# Antibody Fv Substitutions Against Riboflavin Kinase

The target is riboflavin kinase from Methanobacteriaceae.

Target sequence: MKFEGKVTSGLRKAGGFIQKEVYQEQYLDKLGFKPYPGTLNIKLNKGVDINIKKKYEKRLKIIEGNNELGDVYFLMASISNDKTTTNGAILFPTKTVHKFDTLEFVSEEKLRDSMKLNDDSKVVISI

Starting Fv, numbered sequentially along each chain (H: heavy, L: light; target residues have no prefix): VH: EVQLVESGGGLVKPGGSLKLSCAASGFDFSDYYMSWVRQTPEKRLEWVAMIGLDSSNTYYPDSVKGRFTISRDNAKNTLYLQMSSLRSEDTAMYYCARRNVFGAFDYWGQGTLVTVSS VL: DIQMTQSPASQSASLGESVTITCLASQTIYNELAWYQQKPGKSPQLLIYAADYLEDGVPSRFSGSGSGTKFSFKISSLQAEDFVSYYCQQYDNNRYTFGGGTKLEIK

A model of the two together, with the target as the first chain:
Amino acid sequence: MKFEGKVTSGLRKAGGFIQKEVYQEQYLDKLGFKPYPGTLNIKLNKGVDINIKKKYEKRLKIIEGNNELGDVYFLMASISNDKTTTNGAILFPTKTVHKFDTLEFVSEEKLRDSMKLNDDSKVVISI
Amino acid sequence: EVQLVESGGGLVKPGGSLKLSCAASGFDFSDYYMSWVRQTPEKRLEWVAMIGLDSSNTYYPDSVKGRFTISRDNAKNTLYLQMSSLRSEDTAMYYCARRNVFGAFDYWGQGTLVTVSS
Amino acid sequence: DIQMTQSPASQSASLGESVTITCLASQTIYNELAWYQQKPGKSPQLLIYAADYLEDGVPSRFSGSGSGTKFSFKISSLQAEDFVSYYCQQYDNNRYTFGGGTKLEIK
Repeated sequence: MKFEGKVTSGLRKAGGFIQKEVYQEQYLDKLGFKPYPGTLNIKLNKGVDINIKKKYEKRLKIIEGNNELGDVYFLMASISNDKTTTNGAILFPTKTVHKFDTLEFVSEEKLRDSMKLNDDSKVVISI
Repeated sequence: EVQLVESGGGLVKPGGSLKLSCAASGFDFSDYYMSWVRQTPEKRLEWVAMIGLDSSNTYYPDSVKGRFTISRDNAKNTLYLQMSSLRSEDTAMYYCARRNVFGAFDYWGQGTLVTVSS
Repeated sequence: DIQMTQSPASQSASLGESVTITCLASQTIYNELAWYQQKPGKSPQLLIYAADYLEDGVPSRFSGSGSGTKFSFKISSLQAEDFVSYYCQQYDNNRYTFGGGTKLEIK
């Protein structure tokens, strides 16, 4: 299933979050890659009335936290612009205040560089 | 269909020990956090333990920490609760519960009764 | 720990009426709240999670609302099987606290 959106600036320091040791030990085994230490934030197009976490809840897998750091659920997905498709995952941190119209996407690559993305660049998420 | 079946309850004296088991079927047990929840004779629900996917993460409220140990055997699809230093206030129906991806308990077993009495 | 204050402790109502049960959290739990139904002699059953998501197979006469610290659970058009007990539960940070429960009794 495909979801259209636009790249946006994040509200949190994803690089610090992603580099936490409790998560680092699980990435290769669970995701199949070590993510670039940063998320790409994607605001879904207006009028998309869907909670992706709820819709795909039976496919989600867990990167476990610990007593201090929350769990991160994830869903394997790909991201496309008009030229490139890149594999990655959507992350669902358990302590998010994001509305469900903003996705946090990770890949092995720094997507802003590899796909030439800026704020408001159009992208398609494929699940 | 998802099934959780608890066993191992019974009568035990204060200071004693007891090990509960929960047999799981109808789902991929190793993909889910599992929990023990008890219901007191006064009908209050109390969470007592939770365990992550590979036994590396365990969580307890202060009321049982140091006395109860949750464990799992993913090869046998079985959850355990080792209880020690039991007290009269541990008397309850003990339920095995599965956590959904949002954090709520979406399936519960039928329970096993633990009575701690002199 | 996060305290959950559930009210009322008991409620009488007639068939076809609507009832509302409230839970207050001692600090924000965002939307991390569930509602359970428990029939006599049975284990609890999940009705609602994430404050307002109905579990699959739950009748639409059940609904939830709220965020932060105040949460409501409503049953519209009460059926005979609804006169049982209900519990709220917060699940913030992998630590769980239940409300004291509400017993719903037929008039």

All structures and binding outcomes here are predicted, not measured.

## H:Leu53→Tyr, H:Tyr59→Pro, L:Asn93→Gly

In CDR-H2, H:Leu53 packs against Ile62 and Glu64, while H:Tyr59 grazes Asn66 and Asn67. L:Asn93 in CDR-L3 hydrogen-bonds to Lys95.

The modelled interface deteriorates sharply, and the starting Fv remains the parent. No reliable pose emerges, so the cause cannot be assigned to one substitution.

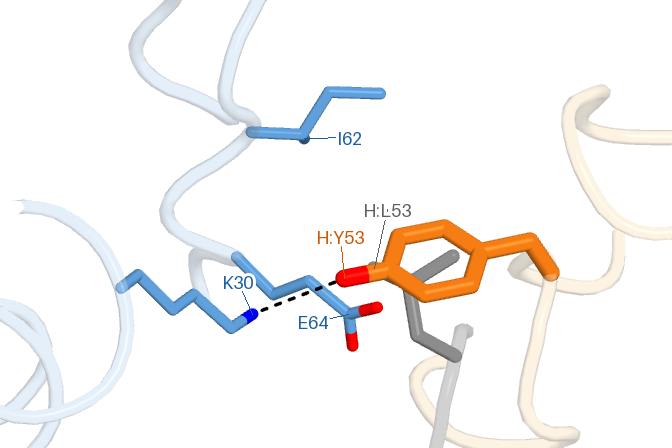
H:Leu53→Tyr beside Lys30, Ile62 and Glu64, with the old side chain gray, the new one orange and target residues blue. Here and below, any dashes link polar atoms that lie close in one sampled model; some don't hold up in repeat predictions, and the text doesn't count them.

## H:Tyr33→Gly, H:Leu53→Ile

H:Tyr33 in CDR-H1 lies against Ile62, Glu64 and Asp71, hydrogen-bonding to both acids. H:Leu53 shares the Ile62–Glu64 surface.

Predicted binding is essentially unchanged, and the parent stays. Isoleucine reproduces leucine's contacts, but glycine makes no lasting ones, and H:Arg99 loses its hydrogen bond to Tyr73. The contacts do not explain why these losses cost so little.

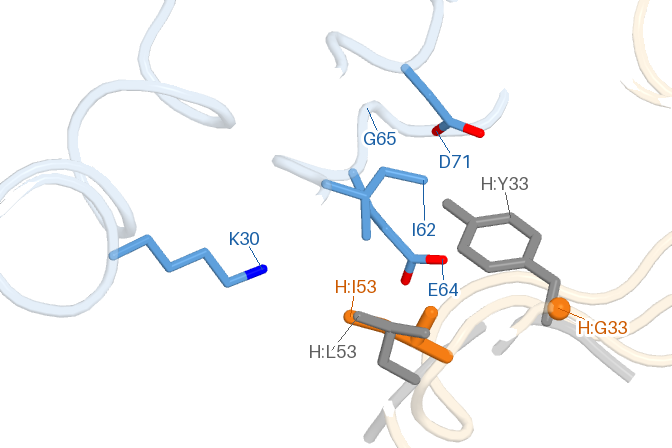
H:Tyr33→Gly and H:Leu53→Ile near Ile62, Glu64 and Asp71.

## H:Tyr33→Asn, L:Asn93→Tyr

This design shortens the side chain spanning Ile62, Glu64 and Asp71 and enlarges the one bonded to Lys95.

The modelled interaction gets much weaker, with no dependable pose. Since H:Tyr33 could be removed in the previous design, the bulky ring at L:93 is the likelier cause, though it is not tested alone.

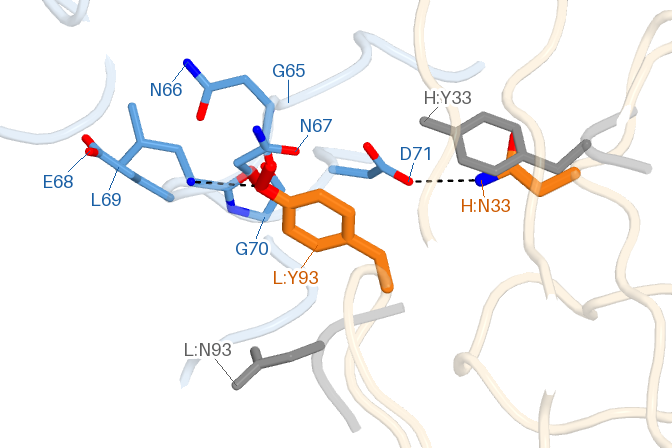
H:Tyr33→Asn and L:Asn93→Tyr by the Gly65–Asp71 loop.

## H:Gly103→Leu

H:Gly103 in CDR-H3 has no lasting contact with the target.

Leucine is predicted to boost binding, and this design becomes the parent. The new side chain packs against Thr94, probably burying surface that glycine cannot reach. H:Val101 also engages Lys53, and L:Asp56 forms a salt bridge with Lys54, although L:Tyr49 loses its bond to Glu57 and L:Tyr53 its packing on Lys54.

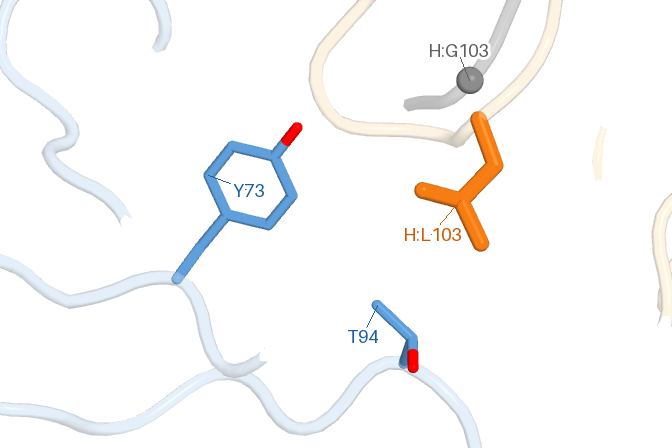
H:Gly103→Leu with Tyr73 and Thr94.

## H:Gly52→Leu, H:Leu53→Val, L:Asn94→Tyr

H:Gly52 only brushes Glu64, while H:Leu53 packs on Ile62 and Glu64 and bonds to the latter through its backbone. L:Asn94 in CDR-L3 now lightly contacts Asn66 and Asp71.

The modelled interface improves, and all three substitutions are carried forward. H:Leu52 takes over the packing against Glu64, and H:Val53 keeps the backbone bond. L:Tyr94 covers Gly65, Asn66 and Asp71, hydrogen-bonding to Asp71 and the Gly65 backbone. Fuller coverage of this loop plausibly outweighs losses such as the H:Asp31–Lys61 salt bridge, but individual contributions are unresolved.

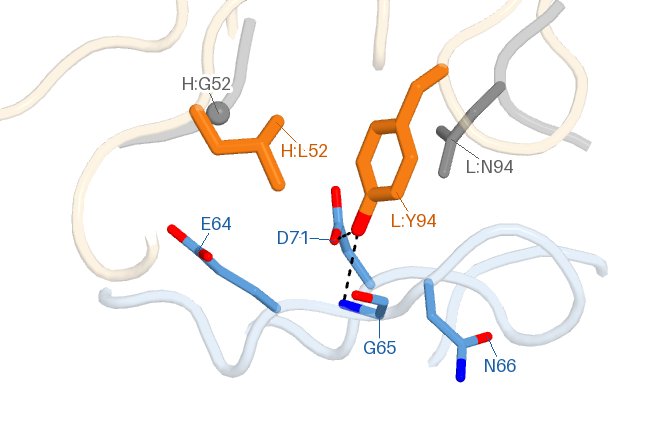
H:Gly52→Leu and L:Asn94→Tyr against Glu64, Gly65, Asn66 and Asp71.

## H:Asp54→Asn, H:Ser55→Pro

In CDR-H2, H:Asp54 forms a salt bridge with Lys30 but sits near the like charge of Glu64. Both it and H:Ser55 hydrogen-bond to Glu64.

The modelled interaction holds about level, so the parent is kept. Asparagine retains the backbone bond, whereas proline makes no lasting contact. Relief of repulsion may offset the lost salt bridge and serine bonds.

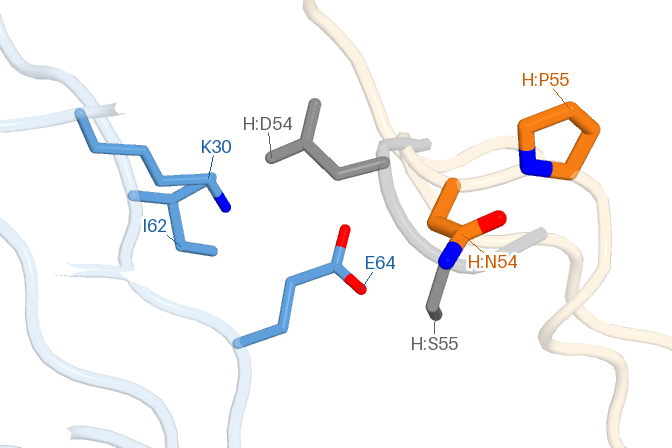
H:Asp54→Asn and H:Ser55→Pro near Lys30, Ile62 and Glu64.

## H:Phe102→Leu, L:Tyr30→Asp, L:Tyr94→Asn

H:Phe102 in CDR-H3 rests on the helical Lys53 and Lys54, L:Tyr30 in CDR-L1 on Lys95 and Thr96, and L:Tyr94 on Gly65, Asn66 and Asp71.

Together the substitutions are predicted to diminish binding greatly, and no pose is trustworthy. Removing aromatic rings from three separate patches probably sacrifices too much packing.

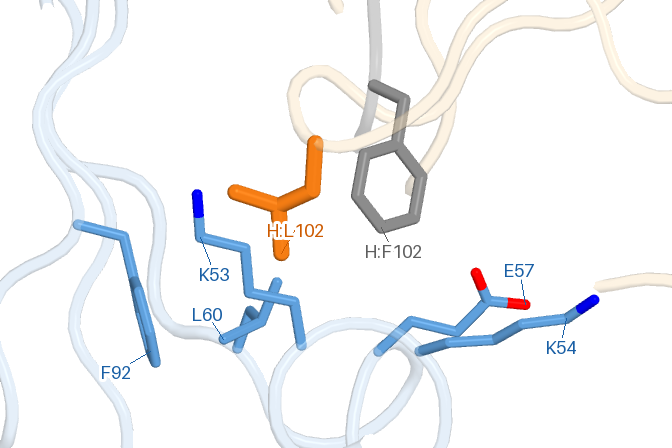
H:Phe102→Leu beside Lys53, Lys54 and Glu57.

## L:Asp92→Leu

L:Asp92 in CDR-L3 forms a salt bridge with Lys95.

With this substitution alone, the modelled interaction gets far weaker and the pose becomes uncertain. Leucine is similar in size but cannot pair with an ammonium group, which suggests that the charge matters.

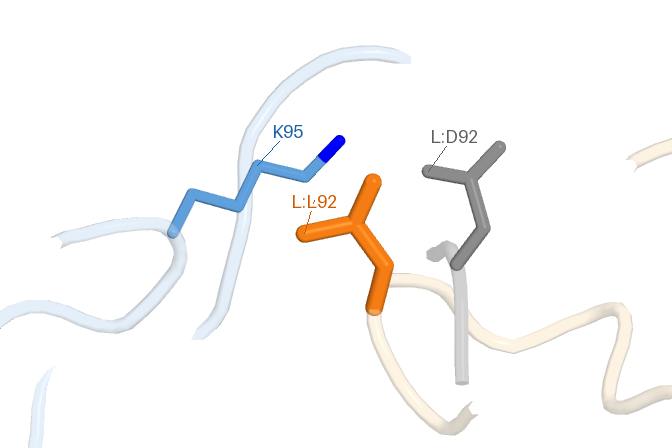
L:Asp92→Leu beside Lys95, with the variant laid onto the parent's pose.

## H:Asp54→Lys, H:Asn100→Phe, H:Phe102→Thr

H:Asp54 pairs with Lys30, H:Asn100 in CDR-H3 skims Tyr73, and H:Phe102 covers Lys53 and Lys54.

The modelled interface deteriorates severely, leaving no reliable pose. Lysine might repel Lys30, and threonine offers little surface to the helix, but neither effect is separable from the added bulk at H:100.

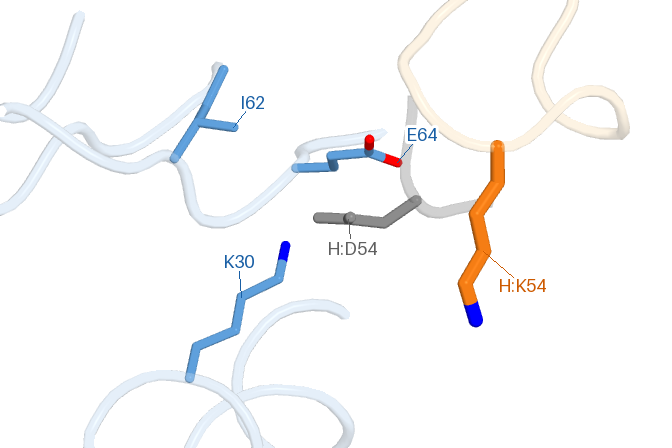
H:Asp54→Lys near Lys30, Ile62 and Glu64, superimposed on the parent's pose.

## L:Tyr49→Asn, L:Tyr91→Asn

The framework residue L:Tyr49 makes only marginal contact with Lys54, as does L:Tyr91 in CDR-L3 with Asp71.

The modelled interaction gets stronger, making this design the parent. Neither asparagine has a lasting target contact. Instead, H:Asn100 gains a backbone hydrogen bond to Tyr73, H:Val101 packs on Glu57, and L:Asn93 packs on Lys95. Smaller side chains may let the neighbouring loops settle closer.

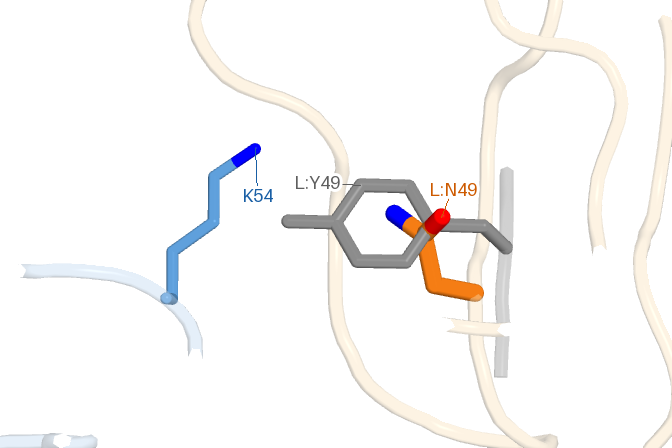
L:Tyr49→Asn near Lys54.

## L:Tyr94→Leu

L:Tyr94 packs along Gly65, Asn66 and Asp71, with hydrogen bonds to Asp71 and the Gly65 backbone.

Leucine is predicted to diminish binding drastically, and no convincing pose remains. This polar loop apparently needs tyrosine's combination of ring and hydroxyl, since leucine's side chain cannot hydrogen-bond and the earlier asparagine offers little surface.

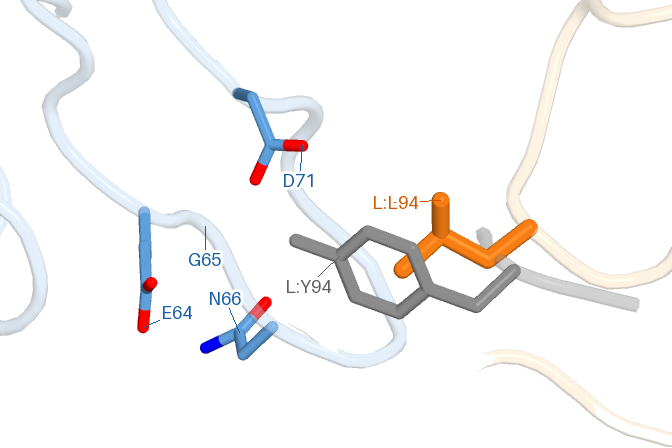
L:Tyr94→Leu by Glu64, Gly65, Asn66 and Asp71.

## H:Ser55→Pro, H:Leu103→Pro, L:Tyr53→Asn

H:Ser55 bonds to Glu64, H:Leu103 packs on Thr94, and L:Tyr53 in CDR-L2 lies against Asn51 and Lys54.

The modelled interface deteriorates markedly. Neither proline holds a contact, the asparagine only grazes tyrosine's partners, and the H:Asp54–Lys30 and H:Asn100–Tyr73 links disappear. Because H:Pro55 was tolerated alongside H:Asn54, the other two substitutions are more suspect.

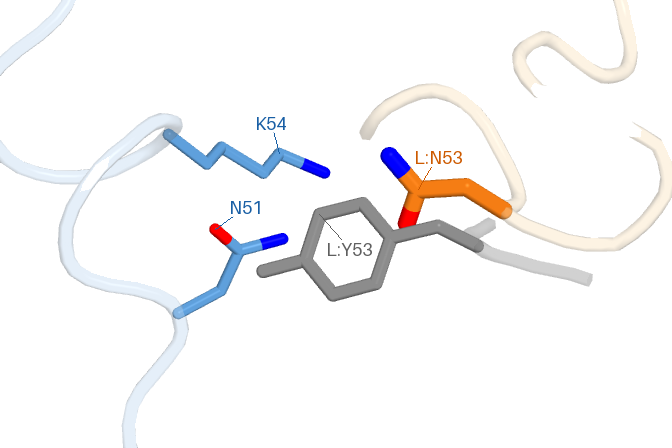
L:Tyr53→Asn with Asn51 and Lys54.

## H:Val101→Phe, L:Glu55→Phe, L:Tyr94→Asn

H:Val101 in CDR-H3 nestles among Lys53, Glu57, Leu60 and Tyr73. L:Glu55 in CDR-L2 pairs with Lys54, and L:Tyr94 bonds to Gly65 and Asp71.

Here the modelled interaction gets much weaker, without a dependable pose. Crowding at H:101, the lost salt bridge and the lost tyrosine could each contribute.

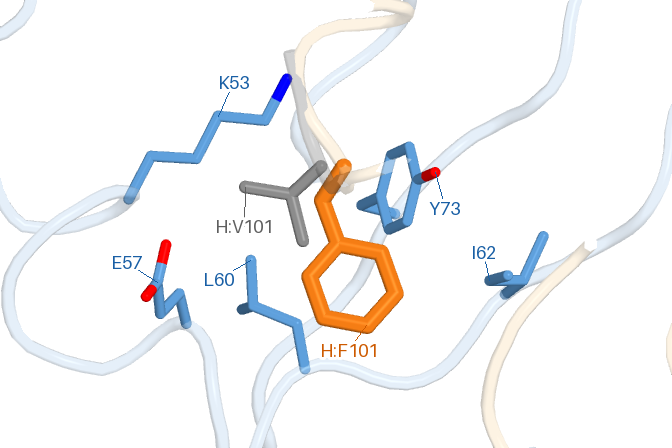
H:Val101→Phe among Lys53, Glu57, Leu60 and Tyr73, overlaid on the parent's pose.

## H:Tyr33→Ile, H:Phe102→Met, L:Asn93→Ser

H:Tyr33 spans Ile62, Glu64 and Asp71, and H:Phe102 covers Lys53 and Lys54. L:Asn93 packs on Asn67, Glu68 and Lys95, hydrogen-bonding to Lys95 and the Asn67 backbone.

This combination is predicted to diminish binding steeply and yields no reliable pose. Serine may be too short to bridge the two target loops, and methionine lacks a flat face for the lysines, but neither substitution is isolated.

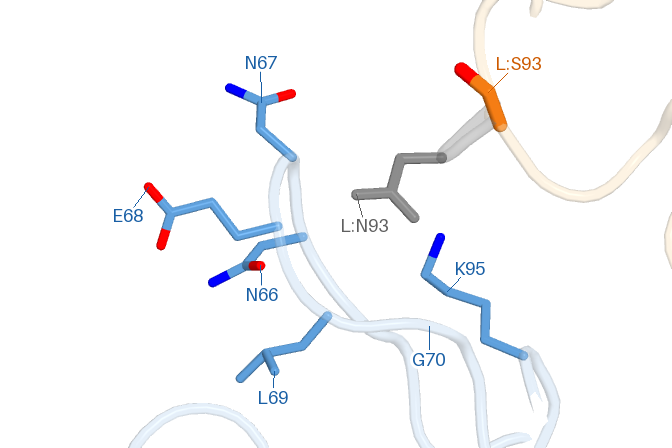
L:Asn93→Ser near Asn67, Glu68 and Lys95.

## L:Tyr30→Asp, L:Asn31→Thr, L:Asp56→Trp

In CDR-L1, L:Tyr30 packs on Lys95 and Thr96, while L:Asn31 brushes Thr96. L:Asp56 in CDR-L2 now only skims Lys54.

The modelled interface deteriorates. Neither new CDR-L1 residue keeps a contact, tryptophan stays marginal, and L:Asn93 lets go of Lys95. The tyrosine ring may help position that lysine in a way a short acid cannot.

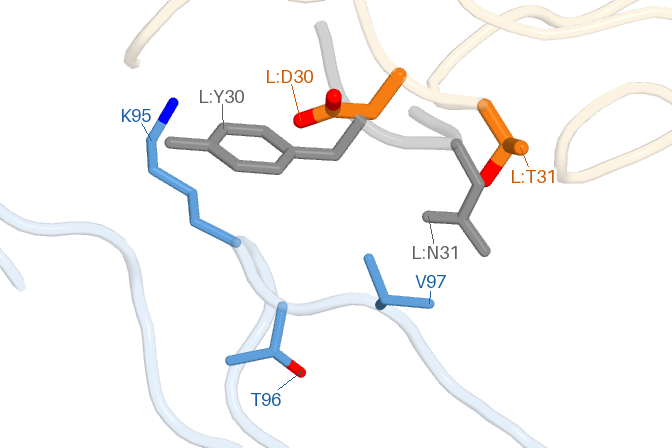
L:Tyr30→Asp and L:Asn31→Thr beside Lys95, Thr96 and Val97.

## H:Ser55→His, L:Tyr30→Gln

H:Ser55 hydrogen-bonds to Glu64, and L:Tyr30 rests on Lys95 and Thr96.

The modelled interaction gets weaker. Histidine makes no lasting contact, and glutamine merely grazes Lys95. L:Glu32 trades its bond to the Lys95 backbone for a salt bridge, and L:Asn93 again loses its packing there. That recurrence points toward the missing ring, although histidine may share the blame.

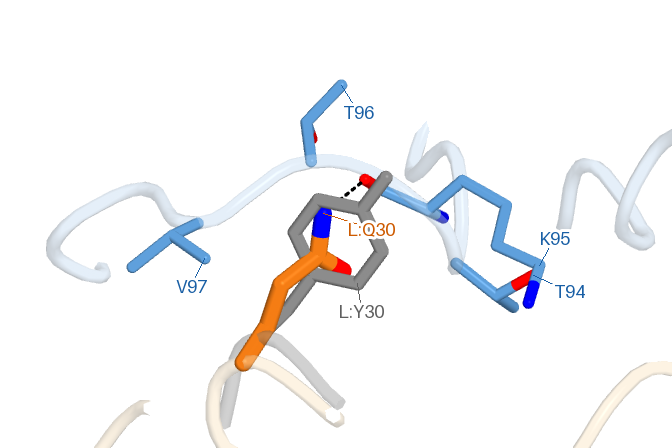
L:Tyr30→Gln beside Thr94, Lys95, Thr96 and Val97.

## The resulting design

The best design carries H:Gly52→Leu, H:Leu53→Val, H:Gly103→Leu, L:Tyr49→Asn, L:Tyr91→Asn and L:Asn94→Tyr. Its modelled interaction is far stronger than that of the starting Fv, and the interface is predicted with confidence.

Final sequence: VH: EVQLVESGGGLVKPGGSLKLSCAASGFDFSDYYMSWVRQTPEKRLEWVAMILVDSSNTYYPDSVKGRFTISRDNAKNTLYLQMSSLRSEDTAMYYCARRNVFLAFDYWGQGTLVTVSS VL: DIQMTQSPASQSASLGESVTITCLASQTIYNELAWYQQKPGKSPQLLINAADYLEDGVPSRFSGSGSGTKFSFKISSLQAEDFVSYYCQQNDNYRYTFGGGTKLEIK

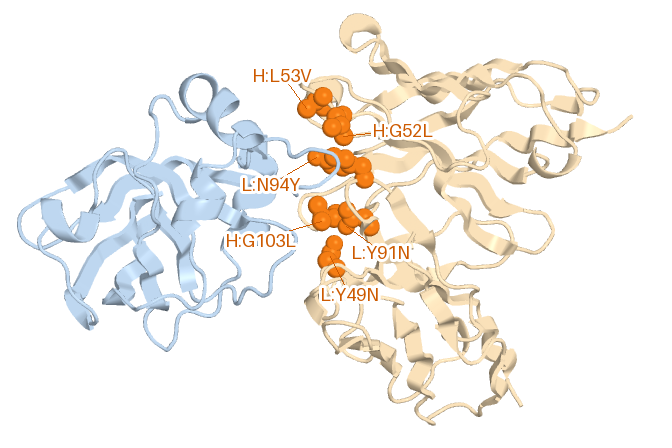
The final complex, with the target pale blue, the binder pale orange and side chains that differ from the start as orange spheres.

## What this target wants from a binder

Single substitutions give the clearest guidance. The predictions favor tyrosine at L:94 for the Gly65–Asp71 loop, an acid at L:92 for Lys95, and leucine over glycine at H:103 for Thr94.

Combined substitutions more tentatively favor aromatic rings at H:102 and L:53 against the Lys53–Lys54 region and at L:30 against Lys95. They also support a compact hydrophobic residue at H:101, asparagine at L:93, an acid at L:55, and leucine at H:52 paired with valine at H:53 beside Glu64. Smaller residues suit L:49 and L:91, where rings hardly reach the target, while H:33, H:54 and H:55 tolerate some change.

The predictions argue against replacing well-packed rings around the lysines with smaller side chains, and especially against exchanging the polar partners at L:92 and L:94 for purely hydrophobic ones.